Client: The target is a response regulatory domain-containing protein from Niabella: MKKDVLIIEDDNDTGYLVAYVLKGAHYEVRRGASASDLEFELSAKLPDVILLDIMLPDGNGIDLCRKIKKSKLTSHIPVIIMSAHQSGNLEAARADGFINKTFRIMEVIASVKRVC

The starting nanobody, numbered sequentially along its chain, is: DVQLVESGGGSVQAGGSLRLSCAASGKTLRDLSFGWFRQAPGKEREGVAAGRFSGDRIYYADSVKGRFTVSLDNAENTVYLQMNSLKPEDTALYYCAADDEDILGYLNPKAYDYWGQGTQVTVSS

Consultant: Nothing here comes from an assay; every structure and every effect on binding is a model's prediction.

Client: The first step changes the binder's glycine 55 to serine, glutamate 101 to aspartate and tyrosine 106 to leucine. What happens?

Consultant: It is predicted to bind better and becomes the running best. In CDR3, Leu106 keeps tyrosine's packing and backbone hydrogen bond with target Glu39, but drops the backbone bond to target Ser43. Neither Ser55 in CDR2 nor Asp101 in CDR3 holds a steady contact, while binder Ile103 now rests against target Ser71. No single edit can take the credit.

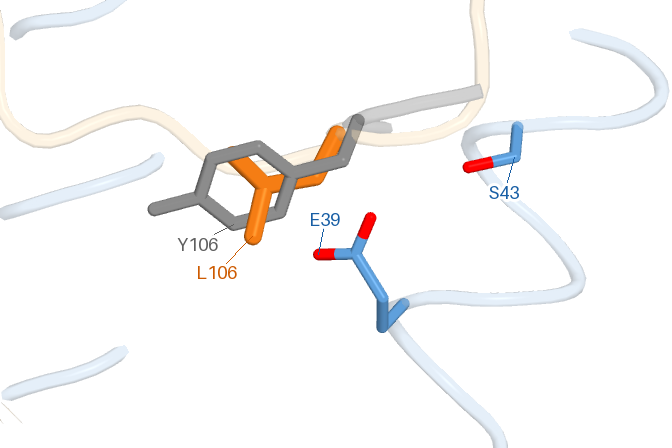
Tyrosine 106 to leucine beside target Glu39 and Ser43, with the old side chain gray, the new one orange and target residues blue. Here and below, any dashes link polar atoms that lie close in one sampled model; only those that persist from model to model count as bonds in the text.

Client: What about leucine 104 to arginine?

Consultant: That scores far below the running best. This CDR3 leucine nestles against target Leu42, Leu64, Lys67 and Ile68; with arginine, no reliable complex emerges. A largely hydrophobic patch beside a lysine probably resists a positive charge.

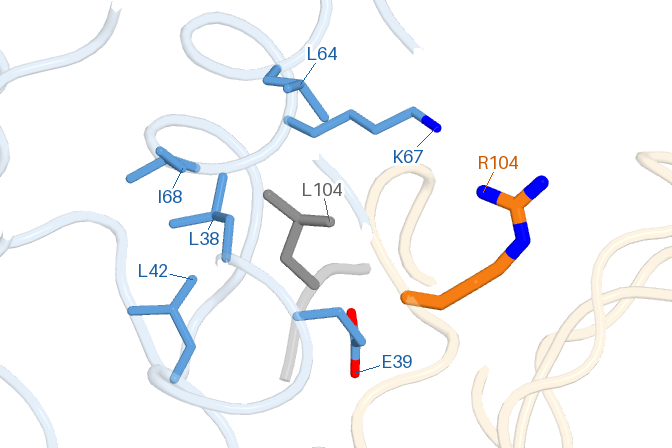
Leucine 104 to arginine, overlaid on the earlier pose, near target Leu42, Leu64, Lys67 and Ile68.

Client: And asparagine 108 to methionine, also in CDR3?

Consultant: It comes out behind in the prediction. Methionine keeps the packing on target Ser43 and Leu73 and adds Leu46. Binder Arg52 pairs with target Glu39 but nears the like-charged Lys67, binder Arg57 hydrogen-bonds to target Ser36, and binder Ile103 leaves target Ser71. These mixed changes don't clearly explain the decline.

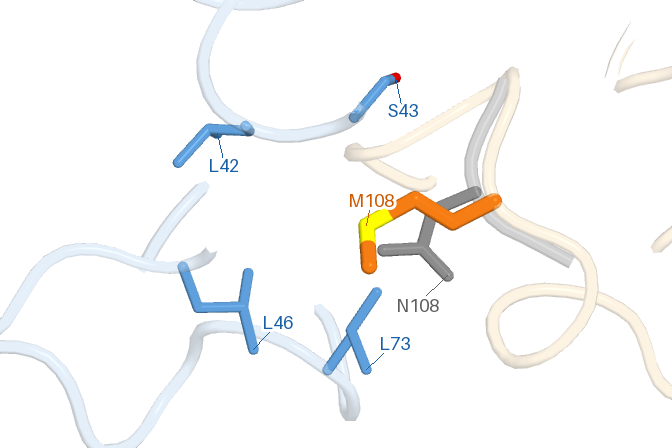
Asparagine 108 to methionine among target Leu42, Ser43, Leu46 and Leu73.

Client: How do glycine 105 to serine, leucine 107 to phenylalanine and tyrosine 112 to tryptophan fare together?

Consultant: The variant is predicted to bind far worse. Before these CDR3 edits, Gly105 and Leu107 make backbone hydrogen bonds to target Glu39 and Ser43 respectively, Leu107 lies against target Phe40, and Tyr112 grazes target Lys72. Afterward the binder's placement is uncertain. Added bulk may crowd the loop, but the edits can't be separated.

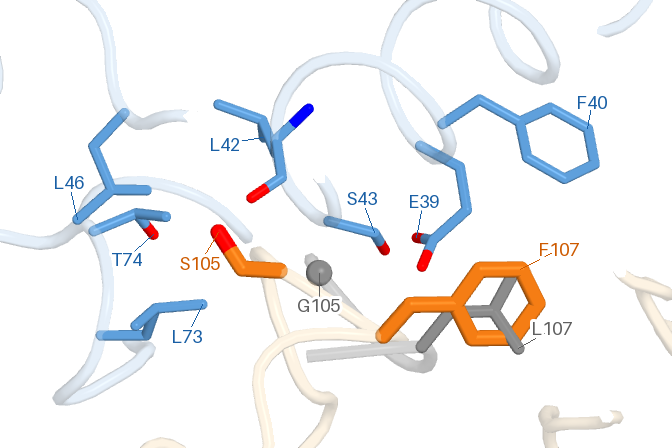
Glycine 105 to serine and leucine 107 to phenylalanine, overlaid on the earlier pose, near target Glu39, Phe40 and Ser43.

Client: What does leucine 106 to threonine do?

Consultant: It puts the design far behind in the prediction. Leucine lies against target Glu39 and bonds to it through the backbone, whereas threonine yields no dependable pose. A short, polar side chain may cover that surface less well than leucine or tyrosine.

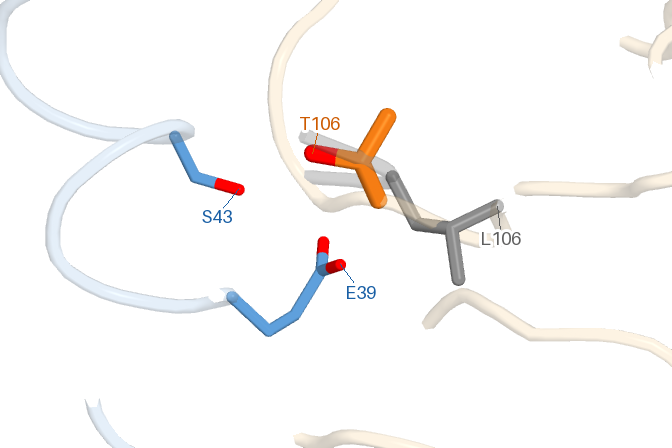
Leucine 106 to threonine, overlaid on the earlier pose, beside target Glu39 and Ser43.

Client: And next door, leucine 107 to asparagine?

Consultant: This is a much poorer predicted binder, without a convincing docked position. Leucine's hydrophobic contact with target Phe40 probably steadies its backbone bond to target Ser43, a job that suits a polar amide poorly.

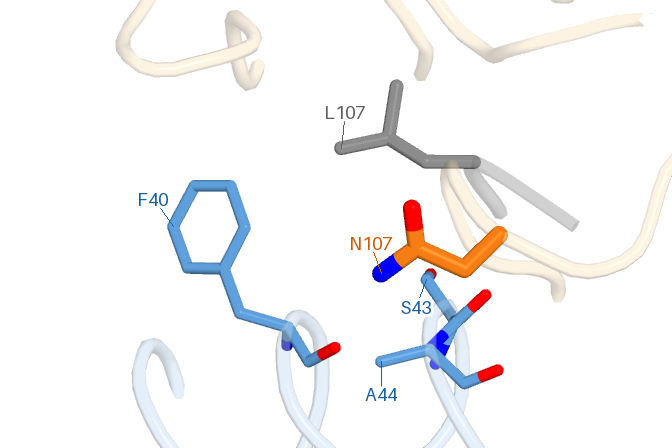
Leucine 107 to asparagine, overlaid on the earlier pose, near target Phe40, Ser43 and Ala44.

Client: Over in CDR2, what about arginine 57 to histidine?

Consultant: It scores about level, so the running best stands. Arginine's hydrogen bond to the backbone of target Asp58 goes, and histidine finds no lasting partner. Binder Asp99 and Ile103 also lose target Lys72 and Ser71 respectively, suggesting these contacts are dispensable.

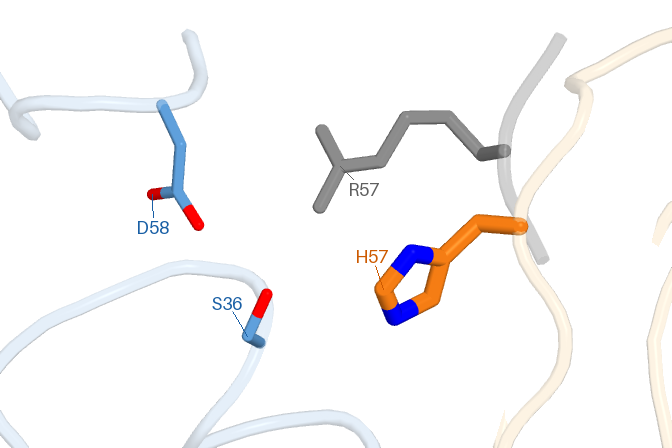
Arginine 57 to histidine near target Ser36 and Asp58.

Client: What follows from aspartate 102 to serine?

Consultant: Predicted binding is far worse. This CDR3 aspartate lies against target Lys67 and forms a salt bridge with it. With neutral serine the complex is uncertain, so the charge pair likely anchors the loop.

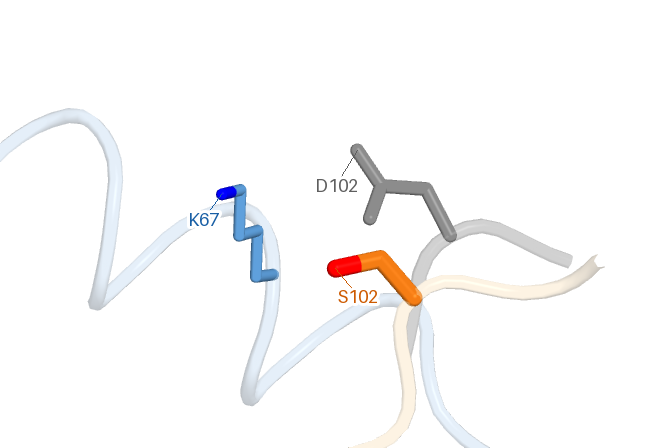
Aspartate 102 to serine beside target Lys67.

Client: What about a step combining tyrosine 59 to glutamate, isoleucine 103 to glutamine and glycine 105 to proline?

Consultant: It scores far below the running best and has no trustworthy pose. Tyr59 in CDR2 normally covers target Ser36, Glu39 and Phe40, and binder Ile103 meets target Ser71. Proline could disrupt glycine's backbone bond to Glu39, and glutamate could repel that same residue, but neither cause is isolated.

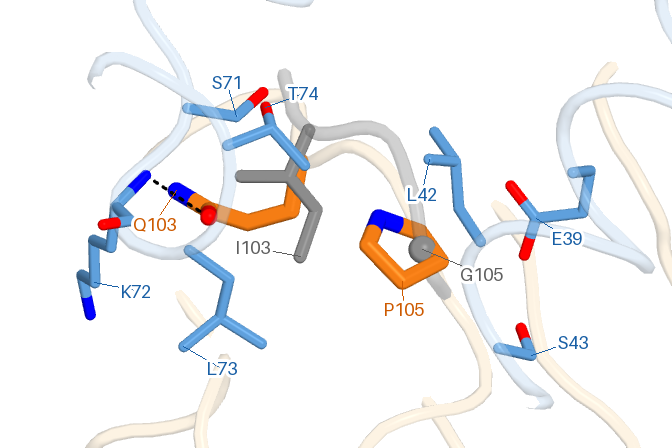
Glycine 105 to proline and isoleucine 103 to glutamine near target Glu39, Leu42 and Ser71.

Client: How about arginine 57 to serine, leucine 106 to serine and lysine 110 to arginine?

Consultant: Together they come out far behind in the prediction. Beforehand, binder Arg57 bonds to target Asp58, Leu106 rests on target Glu39, and Lys110 in CDR3 brushes target Lys72 and Leu73. The variant can't be placed reliably. The threonine result makes position 106 a plausible, unproven cause.

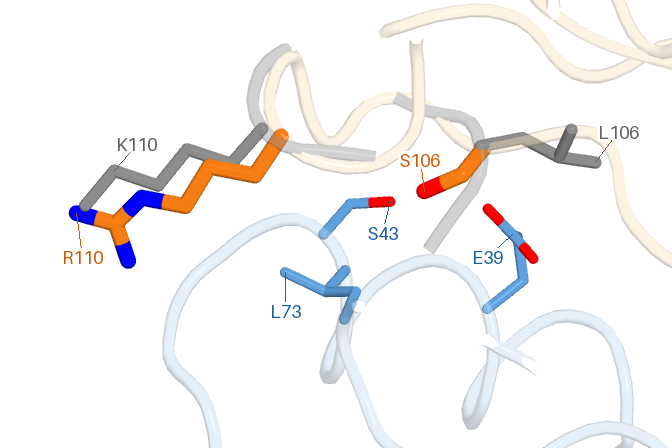
Leucine 106 to serine and lysine 110 to arginine, overlaid on the earlier pose, near target Glu39, Ser43 and Leu73.

Client: And alanine 111 to aspartate?

Consultant: That makes a far poorer predicted binder. This CDR3 alanine sits against target Leu73, and aspartate leaves the binding mode unresolved. Pressing a charge against a hydrophobic side chain is probably costly.

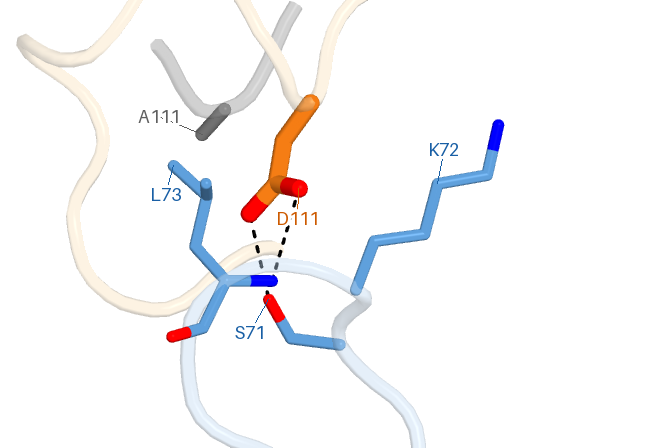
Alanine 111 to aspartate near target Ser71, Lys72 and Leu73.

Client: What comes of tyrosine 59 to glutamine, glycine 105 to tryptophan and leucine 107 to serine?

Consultant: That step scores far below the running best, with no credible pose. All three original residues meet the target's Ser36 to Ser43 stretch. Bulk at 105 or lost hydrophobic packing at 107 could be responsible.

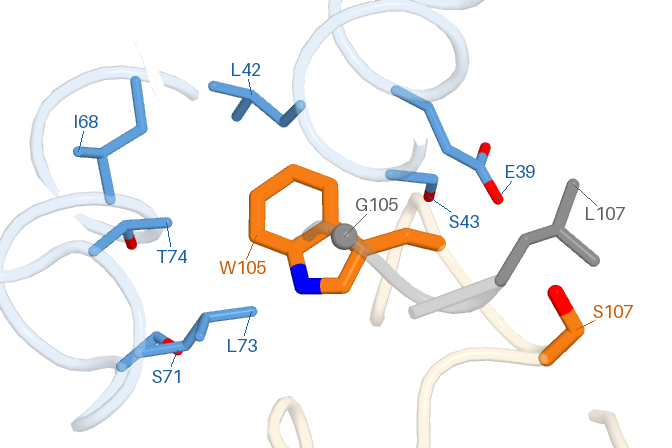
Glycine 105 to tryptophan and leucine 107 to serine near target Glu39, Leu42 and Ser43.

Client: What happens with aspartate 99 to serine, in CDR3?

Consultant: It comes out ahead in the prediction and becomes the running best. The salt bridge to target Lys72 goes, and serine makes no steady contact. However, binder Asp101 now bonds to that lysine's backbone, and binder Arg57 pairs with target Glu39, though close to the target's positive Lys67. Binder Ile103 and Leu104 lose their packing on target Ser71 and Leu42 respectively. The gain may come from the loops resettling.

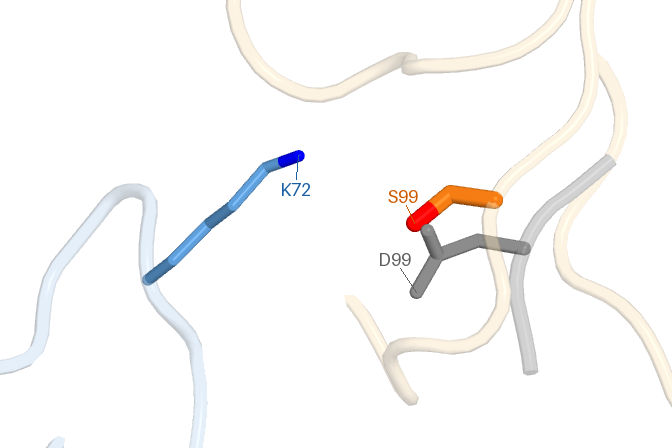
Aspartate 99 to serine beside target Lys72.

Client: What about glycine 105 to threonine alone?

Consultant: It is predicted to bind far worse. Glycine's backbone bonds to target Glu39, while threonine gives no settled complex. The loop probably needs glycine's smallness or flexibility, which fits every replacement tried there.

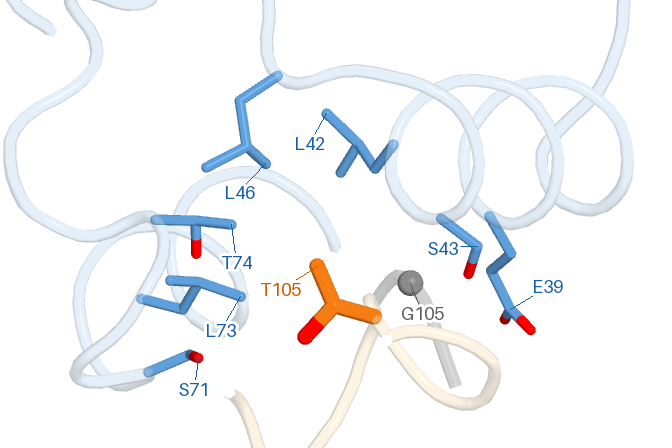
Glycine 105 to threonine near target Glu39, Leu42 and Ser43.

Client: And tyrosine 59 to valine?

Consultant: It is a better predicted binder and the new running best. Tyrosine lies on target Glu39 and Phe40, whereas valine only skims Glu39. Binder Asp101 gains a salt bridge to target Lys72, so the benefit may be indirect.

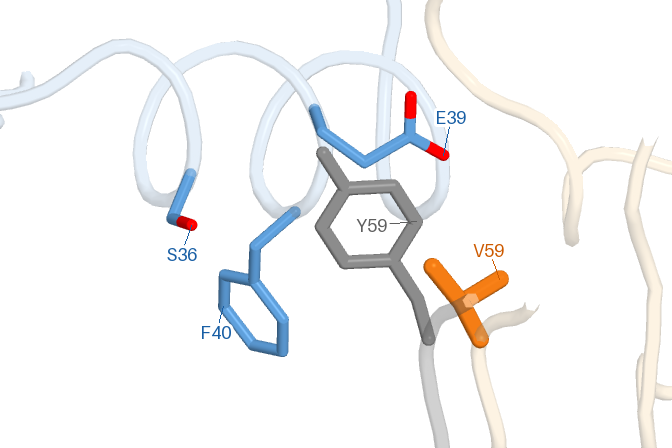
Tyrosine 59 to valine near target Ser36, Glu39 and Phe40.

Client: What of arginine 57 to lysine, aspartate 101 to asparagine and alanine 111 to threonine?

Consultant: They fall far behind in the prediction. Lys57 lacks arginine's salt bridge to target Glu39 yet stays near target Lys67. Asn101 gives up aspartate's contacts with target Lys72 and keeps only target Ser71, and Thr111 merely brushes target Leu73 and its neighbors. Binder Asn108 and Asp113 lose target Leu73 and Lys72 respectively, although binder Leu104 gains packing on target Leu38 and Leu42. Lost charge pairing is a likely contributor.

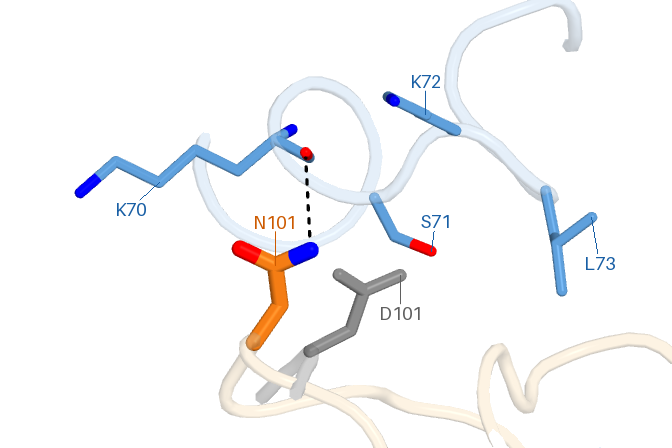
Aspartate 101 to asparagine near target Ser71 and Lys72.

Client: How does aspartate 56 to glycine do?

Consultant: The prediction is about unchanged, and the edit isn't kept. Neither residue at this CDR2 position steadily touches the target.

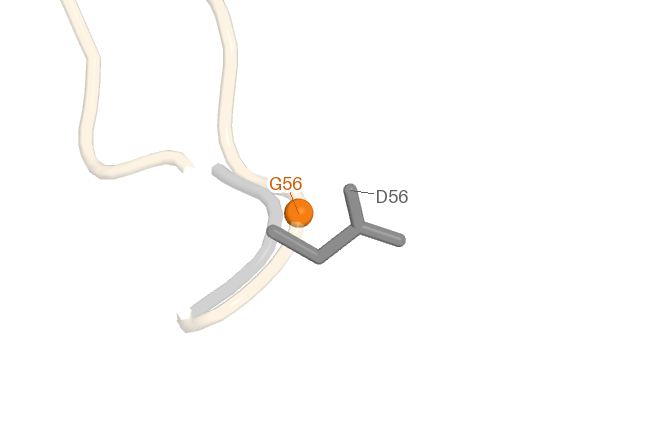
Aspartate 56 to glycine, with no target residue close enough to draw.

Client: And arginine 30 to tyrosine, in CDR1?

Consultant: It roughly ties the running best, which stays. Neither residue engages the target, though binder Asp101 loses its packing on target Lys72.

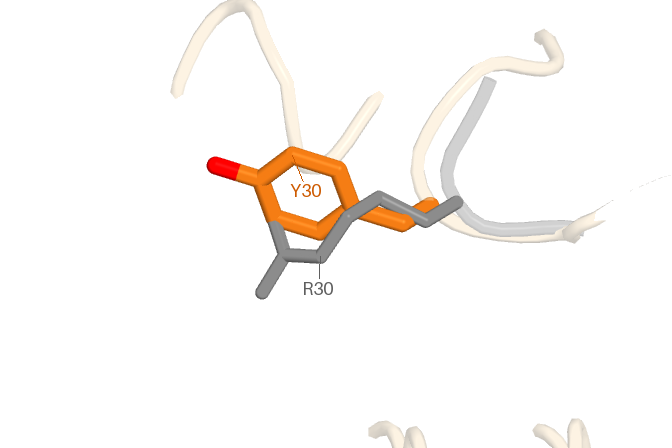
Arginine 30 to tyrosine, with no target residue close enough to draw.

Client: Which design is best overall?

Consultant: The one carrying Ser55, Val59, Ser99, Asp101 and Leu106, predicted to bind far better than the start, with a confidently modelled interface: DVQLVESGGGSVQAGGSLRLSCAASGKTLRDLSFGWFRQAPGKEREGVAAGRFSSDRIVYADSVKGRFTVSLDNAENTVYLQMNSLKPEDTALYYCAASDDDILGLLNPKAYDYWGQGTQVTVSS

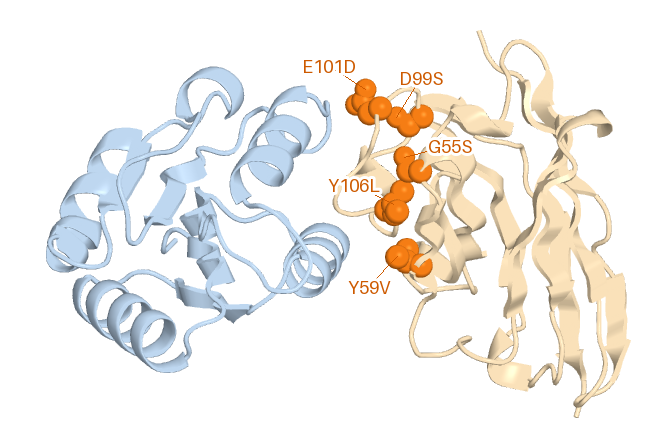
The final complex, target pale blue and binder pale orange, with side chains that differ from the start as orange spheres.

Client: So what does this target want?

Consultant: The predictions favor an interface carried by CDR3. Binder Leu104 fills the hydrophobic patch at target Leu64 and Ile68. Binder Gly105, Leu106 and Leu107 offer backbone hydrogen bonds to target Glu39 and Ser43, while binder Asn108 and the small Ala111 meet target Leu73. Acidic binder residues match the target's lysines: Asp102 with Lys67, and Asp101 and Asp113 with Lys72. Valine at 59 and serine at 99 are favored despite making less direct contact.

The predictions disfavor arginine at binder position 104, aspartate at 111, every side chain tried at 105, small polar residues at 106 or 107, methionine at 108, and loss of the acid at 102.